The target is an anti-sigma factor antagonist: MPENHVRRGAAEQTGHGAAEARRAPGGATVLPLRGDIDLLTVPALAERLDALTACPSPDLVLDLRPVDFIDCAGLGVLCRARNRTLARRGRLRLVADSPCFLRMLRVTGLSGVFEVHRQLPAACR

The starting antibody Fv, with VH and VL each numbered sequentially: VH: QVQLVQSGAEVKKPGSSVKVSCKASGGTYSMLDISWVRQAPGQGLEYLGWIDADEDKTKYNEKFKGRVTITADKSTSTAYMELSSLRSEDTAVYYCARPDDDVVDDKSIRYWGQGTMVTVSS VL: DVVMTQSPLSLPVTLGQPASISCRSSQSLWNKNGTNLLYWFQQRPGQSPRRLIYKGFSSDSGVPDRFSGSGSGTDFTLKISRVEAEDVGVYYCMQMFKFPHTFGQGTKLEIK

Computed backbone of the complex, before any changes:
Amino acid sequence: MPENHVRRGAAEQTGHGAAEARRAPGGATVLPLRGDIDLLTVPALAERLDALTACPSPDLVLDLRPVDFIDCAGLGVLCRARNRTLARRGRLRLVADSPCFLRMLRVTGLSGVFEVHRQLPAACR
Amino acid sequence: QVQLVQSGAEVKKPGSSVKVSCKASGGTYSMLDISWVRQAPGQGLEYLGWIDADEDKTKYNEKFKGRVTITADKSTSTAYMELSSLRSEDTAVYYCARPDDDVVDDKSIRYWGQGTMVTVSS
Amino acid sequence: DVVMTQSPLSLPVTLGQPASISCRSSQSLWNKNGTNLLYWFQQRPGQSPRRLIYKGFSSDSGVPDRFSGSGSGTDFTLKISRVEAEDVGVYYCMQMFKFPHTFGQGTKLEIK
């Protein structure tokens, strides 16, 4: 049994990491990420992404627009998800429109490594 | 919505030059990244070259031996393709095309102009 | 230059039946960053080309779901699950792996 929380009432959700994954009409899995994606939050996210990329030919969209901050550990988990996806002949797309994030991809040498969309593709809404 | 509007049809003599314009409008981002492609009557598609006006970069298909020049005017959102030393085999519809605004670092072709017929005859 | 070879060059199809168009490249279009730099265009009679499929598999918005792309490396296929009258035209594959970008010869789809 997972650890139980005895606390009742107040919201138990956090604004960090991953929200609920959903299936898009086009067949892709869309996972919104939010808050901080850093050393503290990456272990849970990595576990989630490993599960979502374990199937044959995974089709995964990570929506990063609600993300407040992402560091090198966060980029590492995105790279891991990409590598797992490619190994299974799947597809990983990122949705990001922050100039700061796009610049970070350039300075870290990851420009062109990810398929990045500025808005959620129509088939994924 | 993205639109590419090209200049009108032209009739040219062999040895002359033609300059086709392509005005871009719409879209989410102010980028002028234009490819040029031609299609001879009843034939397939042939890539001429490409310009990225924001980075001041051009690339040309060497088949044209330096006869093609692609330029852009960012203030009017207009790209130009000039083909010099025209020959009868240059008779074709000339298209401009641009990438999708929504895909980062996309240099592919998504949207096409209506085409410009260039006829080379004496 | 990368040579793109389409087959068939002429494709008569009965309305409502499936159609399949093959495109082969003279070298792998697999980008080491994990994508196939292969694109499909439709050109209806008298019209400009229209992109259907980008990077091997992805459909553009507004493209009917009866169109799909498959394949990898050097062998790619465009499929139409049920051909409709509006699908008449010429279909081209294009590679962007190497400059100059090159197209296949085209496949003319007709309703018989």

None of these binders was made or assayed; all structures and binding outcomes are computed predictions.

## Variant 1: VH 103 and VL 55

Pairing VH V103W with VL K55Y weakened predicted binding, so the starting design remained the incumbent. VH Val103 in CDR-H3 had only grazed target Val116, His117 and Arg118, while VL Lys55 in CDR-L2 had brushed target Glu115. The variant could not be placed reliably on the target, so its contacts offered no explanation.

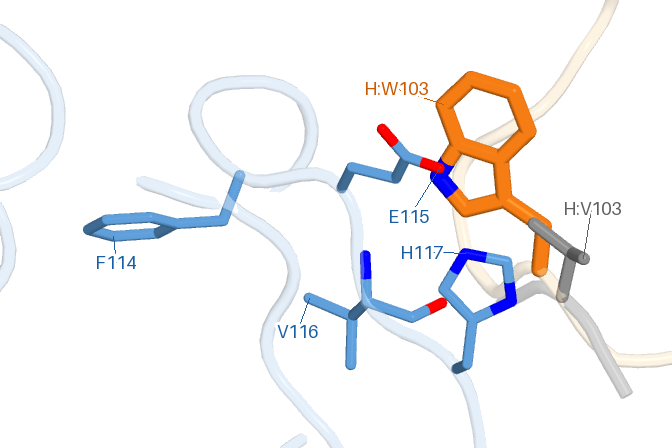
VH V103W near target Phe114 to His117, with the old side chain gray, the new one orange and target residues blue. In every panel, a dashed line is a polar contact in that particular model; a bond that most other predictions lack is treated as absent in the text.

## Variant 2: VH 102 and VL 55

With VH D102V and VL K55R, predicted binding was again weaker, and both were dropped. VH Asp102 had made a backbone-to-backbone hydrogen bond with target Arg118. Valine could in principle do the same, but no dependable pose emerged, and neither substitution could be singled out.

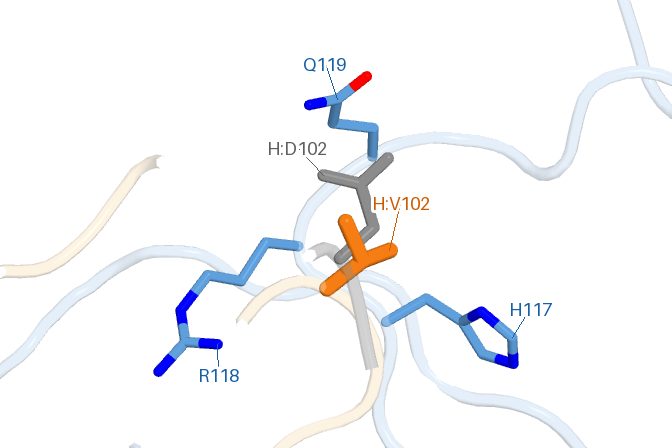
VH D102V beside target His117, Arg118 and Gln119.

## Variant 3: VL 97

VL F97L left predicted binding about the same and was not kept. Neither side chain at this CDR-L3 position made lasting contact with the target, which probably explains the indifference.

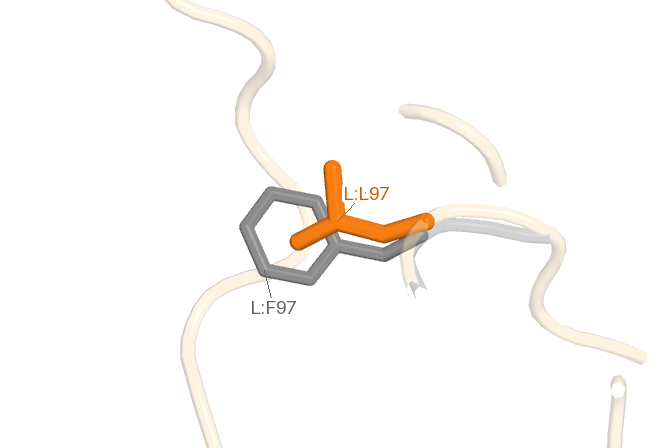
VL F97L, with the old binder laid onto the new pose and no target residue close enough to draw.

## Variant 4: VH 105

VH D105F strengthened predicted binding, and this variant became the incumbent. The CDR-H3 aspartate had hydrogen-bonded to target Ser111, whereas phenylalanine nestled against target Leu102, Leu105, Arg106, Ser111 and Val116. Leucine and valine offer little to a carboxylate, so covering them with a nonpolar ring likely outweighed the lost bond.

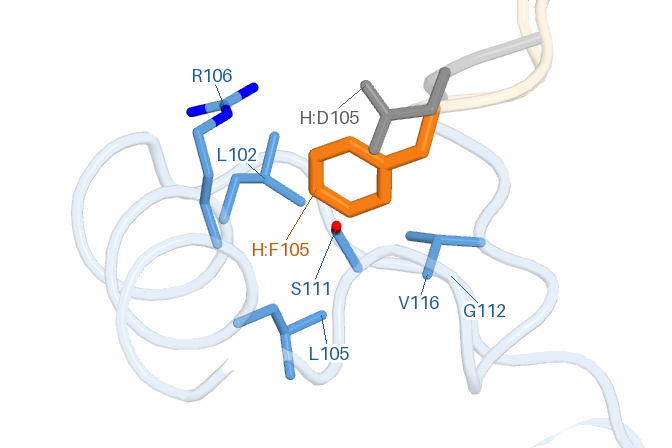
VH D105F among target Leu102, Leu105, Arg106, Ser111 and Val116.

## Variant 5: VH 29 and 105

Predicted binding was much weaker with VH Y29R/F105M, and the incumbent stood. VH Tyr29 in CDR-H1 had rested on target Arg118, and VH Phe105 had covered the hydrophobic patch. Charge repulsion at the first site and loss of a rigid ring at the second are both plausible causes, but the variant had no reliable pose to inspect.

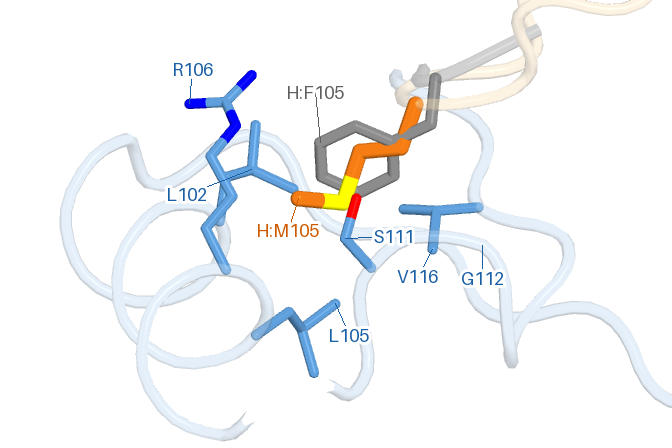
VH F105M with target Leu102, Leu105, Arg106, Ser111 and Val116.

## Variant 6: VL 58

VL S58L gave stronger predicted binding and was carried forward. The CDR-L2 serine had hydrogen-bonded to target Arg91; leucine packed against it instead, as arginine's long hydrocarbon stem allows. Nearby, VL Tyr54 gained packing with target Glu115, VL Phe57 met target Arg89, and VL Ser59 formed a backbone hydrogen bond to target Arg91. The whole loop may have settled more snugly.

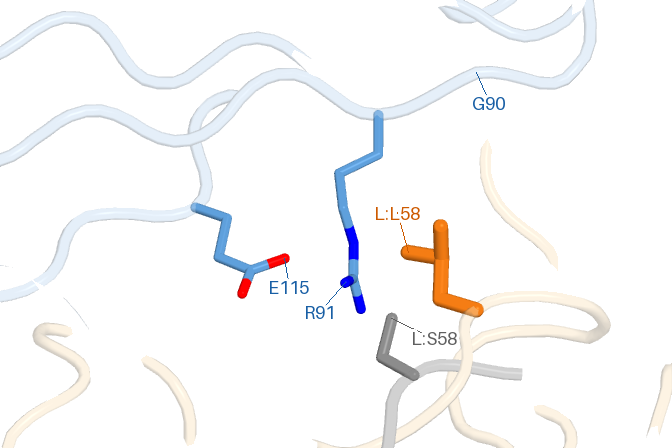
VL S58L next to target Gly90, Arg91 and Glu115.

## Variant 7: VL 33 and 34

VL N33S/G34A, in CDR-L1, weakened predicted binding and was set aside. VL Asn33 had hydrogen-bonded through its backbone to target Arg82, bonded to the target Gly112 backbone, and packed against Gly112 and Val113. Serine only skimmed those last two, and the alanine lost VL Gly34's faint contact with target Leu86. VL Thr35 gained a hydrogen bond to target Arg82, but VL Ser59 lost its bond to target Arg91. Either substitution could have been responsible.

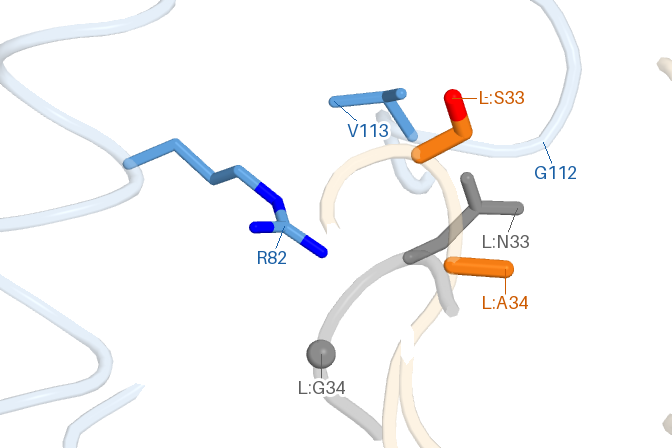
VL N33S/G34A facing target Arg82, Gly112 and Val113.

## Variant 8: VH 103

VH V103K made predicted binding much weaker, so valine stayed. In the incumbent, it lay against target His117. Lysine kept that contact and formed a salt bridge with target Glu115, but brought its positive charge close to target Arg91. Hydrogen bonds also disappeared between VH Asp101 and target Arg118, VH Asp102 and target Gln119, and VL Tyr54 and target Glu115. Repulsion and disturbed neighbors apparently cost more than the salt bridge returned.

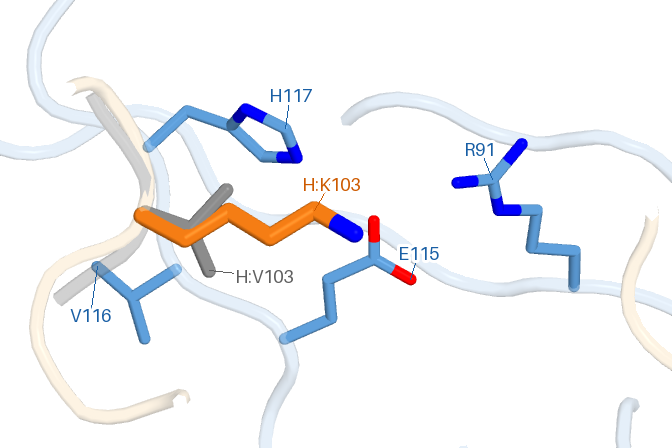
VH V103K amid target Arg91, Glu115, Val116 and His117.

## Variant 9: VL 57 and 59

Predicted binding grew stronger with VL F57Y/S59R, giving a new incumbent. Tyrosine preserved the ring's packing against target Arg89 and added a hydrogen bond to the target Gly90 backbone. VL Arg59 retained serine's backbone bond to target Arg91. The added hydroxyl is a tempting explanation, but the substitutions were never tried separately.

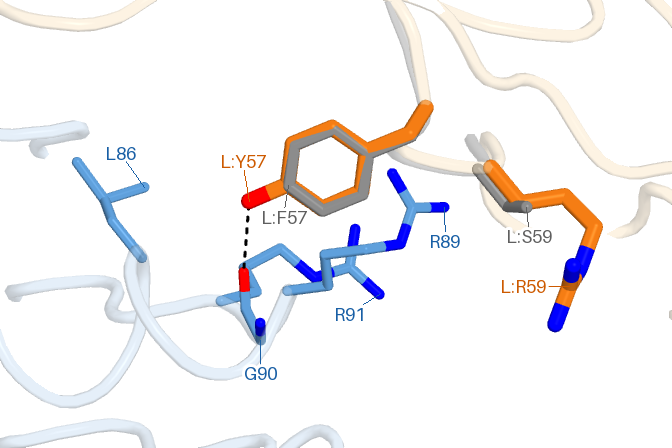
VL F57Y/S59R alongside target Leu86, Arg89, Gly90 and Arg91.

## Variant 10: VH 31 and 101

VH M31D/D101P strengthened predicted binding, and both substitutions joined the incumbent. VH position 31 had no persistent target contact before or after. Proline had none either, giving up VH Asp101's backbone hydrogen bond to target Arg118, while VL Tyr57 gained packing against target Gly90. These contacts explain little. Proline may have stiffened CDR-H3, or the new aspartate may have suited the arginine-rich site from a distance.

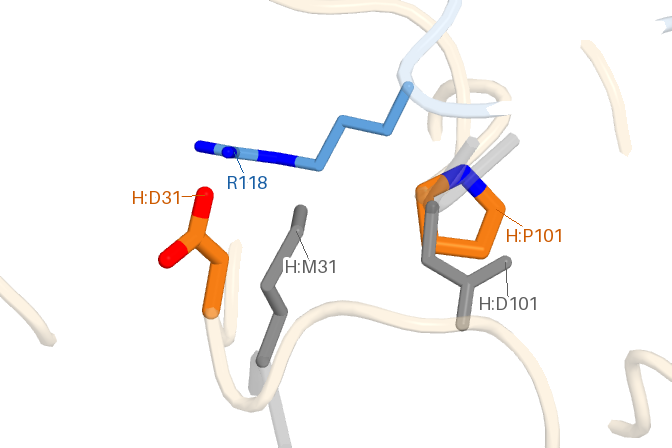
VH M31D/D101P shown with target Arg118.

## Variant 11: VL 35 and 58

VL T35W/L58H made little difference to predicted binding and was not adopted. VL Thr35 had touched target Leu86; tryptophan also reached target Arg82 and Val113 and hydrogen-bonded to the Gly112 backbone. Histidine, like leucine, leaned on target Arg91. Either the extra contacts were worth little, or the substitutions offset each other.

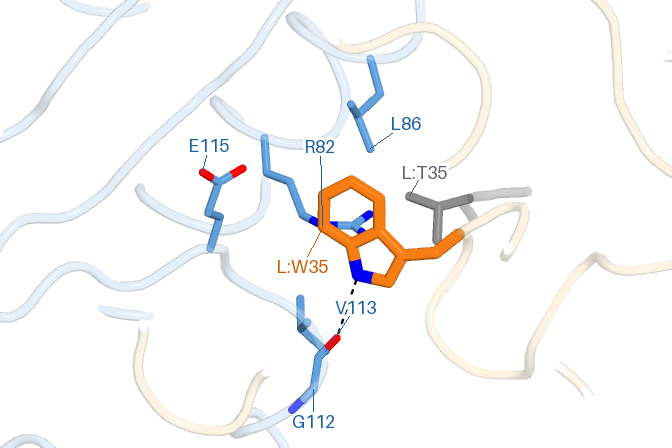
VL T35W near target Arg82, Leu86, Gly112 and Val113.

## Variant 12: VL 58

With VL L58W, predicted binding was weaker, and leucine was retained. Tryptophan extended the packing from target Arg91 to Gly90, but VL Tyr57 lost both its hydrogen bond and its packing with that glycine. The large ring seems to have crowded out its neighbor.

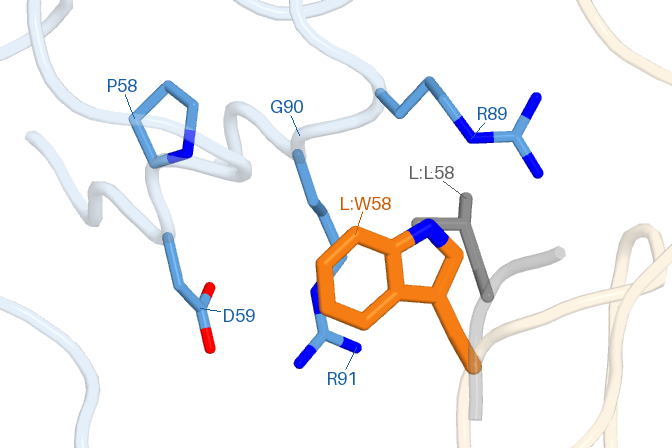
VL L58W beside target Arg89, Gly90 and Arg91.

## Variant 13: VL 33

Predicted binding held roughly steady with VL N33Q, leaving the incumbent in place. Glutamine kept the backbone bond to target Arg82 and the packing against Val113, but lost the bond to the target Gly112 backbone. That bond therefore looked dispensable.

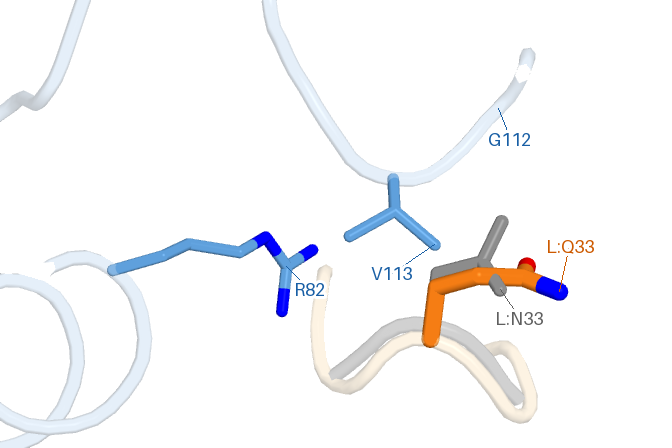
VL N33Q with target Arg82, Gly112 and Val113.

## Variant 14: VH 103

VH V103Y led to weaker predicted binding and was discarded. Tyrosine contacted target Glu115 as well as valine's partner, His117. Elsewhere, VL Asn33 gained packing with target Gly112, and VL Tyr57 lost it with target Gly90. Together with the lysine and tryptophan variants, this suggested that the position accommodates large side chains poorly.

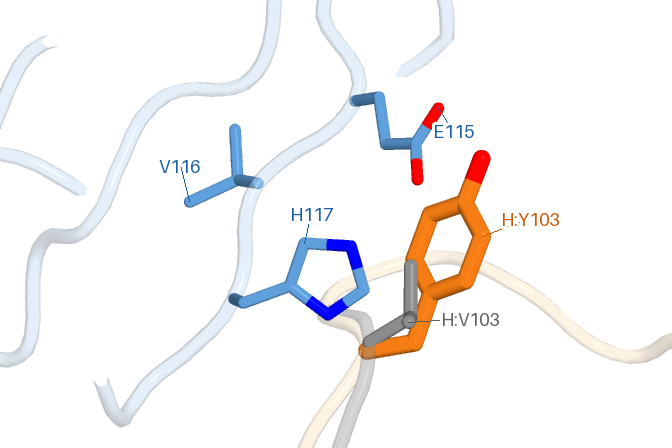
VH V103Y next to target Glu115, Val116 and His117.

## Variant 15: VH 104

VH V104F left predicted binding essentially unchanged and was not kept. Both residues packed against target Leu102, Val116 and Arg118 and bonded backbone to backbone with Val116; the ring also touched target His117. Valine apparently already supplied what mattered here.

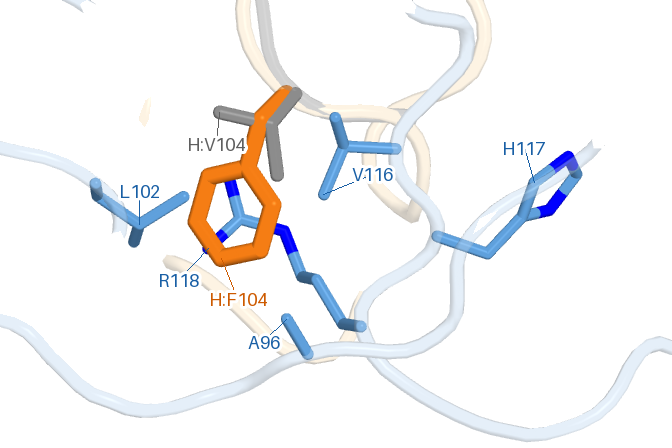
VH V104F among target Leu102, Val116, His117 and Arg118.

## Variant 16: VH 102

After VH D102E, predicted binding was much as before, so aspartate stayed. The longer glutamate added a hydrogen bond to target Gln119 while preserving the backbone pairing with target Arg118. Polar contacts must compete with water, which may explain the lack of benefit.

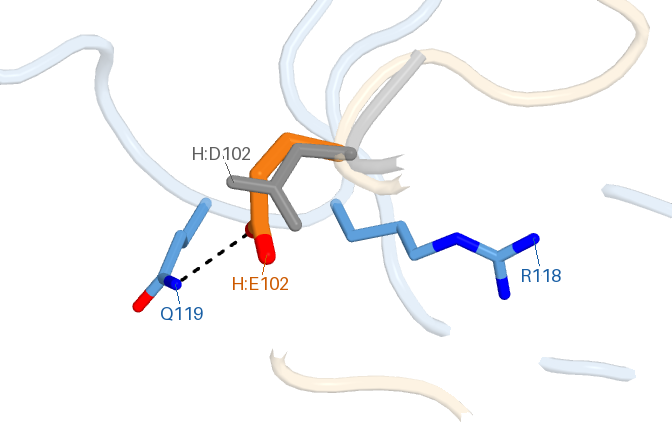
VH D102E near target Arg118 and Gln119.

## Variant 17: VH 29 and VL 33

Combining VH Y29Q with VL N33Y gave similar predicted binding, and neither was carried forward. VH Gln29 rested on target Arg118 as tyrosine had. VL Tyr33 kept the backbone bond to target Arg82 and the contact with Val113, exchanging the hydrogen bond to target Gly112 for packing. Both positions seemed tolerant, although opposing effects could have canceled.

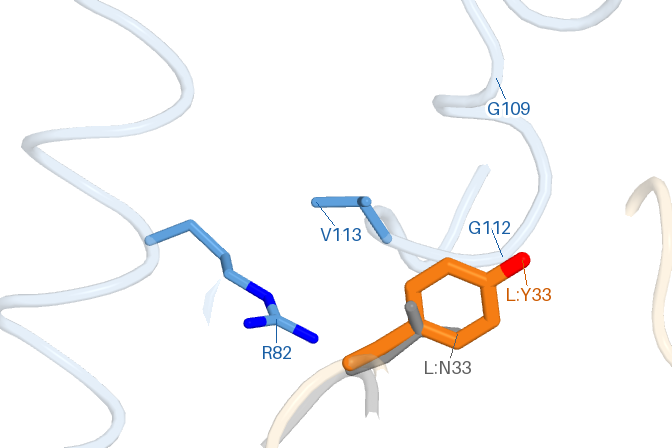
VL N33Y facing target Arg82, Gly109, Gly112 and Val113.

## What the predictions favor

The best design was variant 10, carrying VH M31D/D101P/D105F and VL F57Y/S58L/S59R. Its predicted binding was much stronger than the starting design's, and its interface was modeled with confidence.

Its sequence: VH: QVQLVQSGAEVKKPGSSVKVSCKASGGTYSDLDISWVRQAPGQGLEYLGWIDADEDKTKYNEKFKGRVTITADKSTSTAYMELSSLRSEDTAVYYCARPDPDVVFDKSIRYWGQGTMVTVSS VL: DVVMTQSPLSLPVTLGQPASISCRSSQSLWNKNGTNLLYWFQQRPGQSPRRLIYKGYLRDSGVPDRFSGSGSGTDFTLKISRVEAEDVGVYYCMQMFKFPHTFGQGTKLEIK

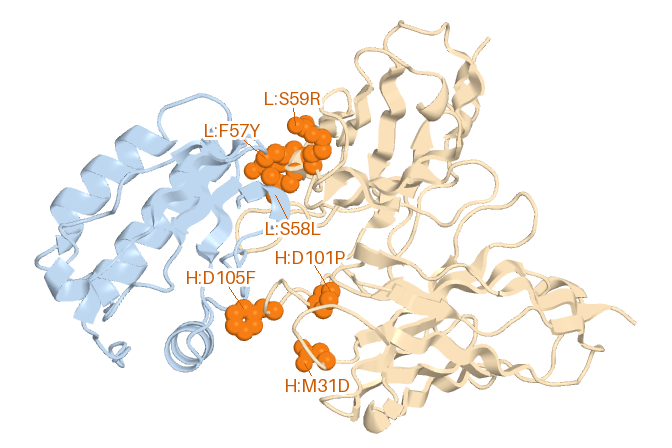
The whole final complex, with the target pale blue, the binder pale orange and side chains that differ from the start as orange spheres.

In CDR-H3, the predictions favor phenylalanine over aspartate at VH 105, covering the hydrophobic patch around target Leu102 and Leu105. VH 102 and 104 pair through their backbones with the target strand at Arg118 and Val116. Either acidic residue suits VH 102, and valine or phenylalanine suits VH 104. Between them, VH 103 does best as a compact valine against target His117. VH Asp31 and Pro101 are supported only as a pair, without steady target contacts.

In CDR-L2, the predictions favor a medium-sized hydrophobic residue at VL 58 against target Arg91, flanked by VL Tyr57 and Arg59, also supported only together. In CDR-L1, VL 33 appears to accept several side chains that preserve its backbone bond to target Arg82 and its packing against Val113.

The predictions argue against bulk or positive charge at VH 103, tryptophan at VL 58, and the pairs VH Y29R/F105M, VL N33S/G34A, and VH D102V with VL K55R. On this target, an added contact is not expected to pay off if it unseats the neighboring ones.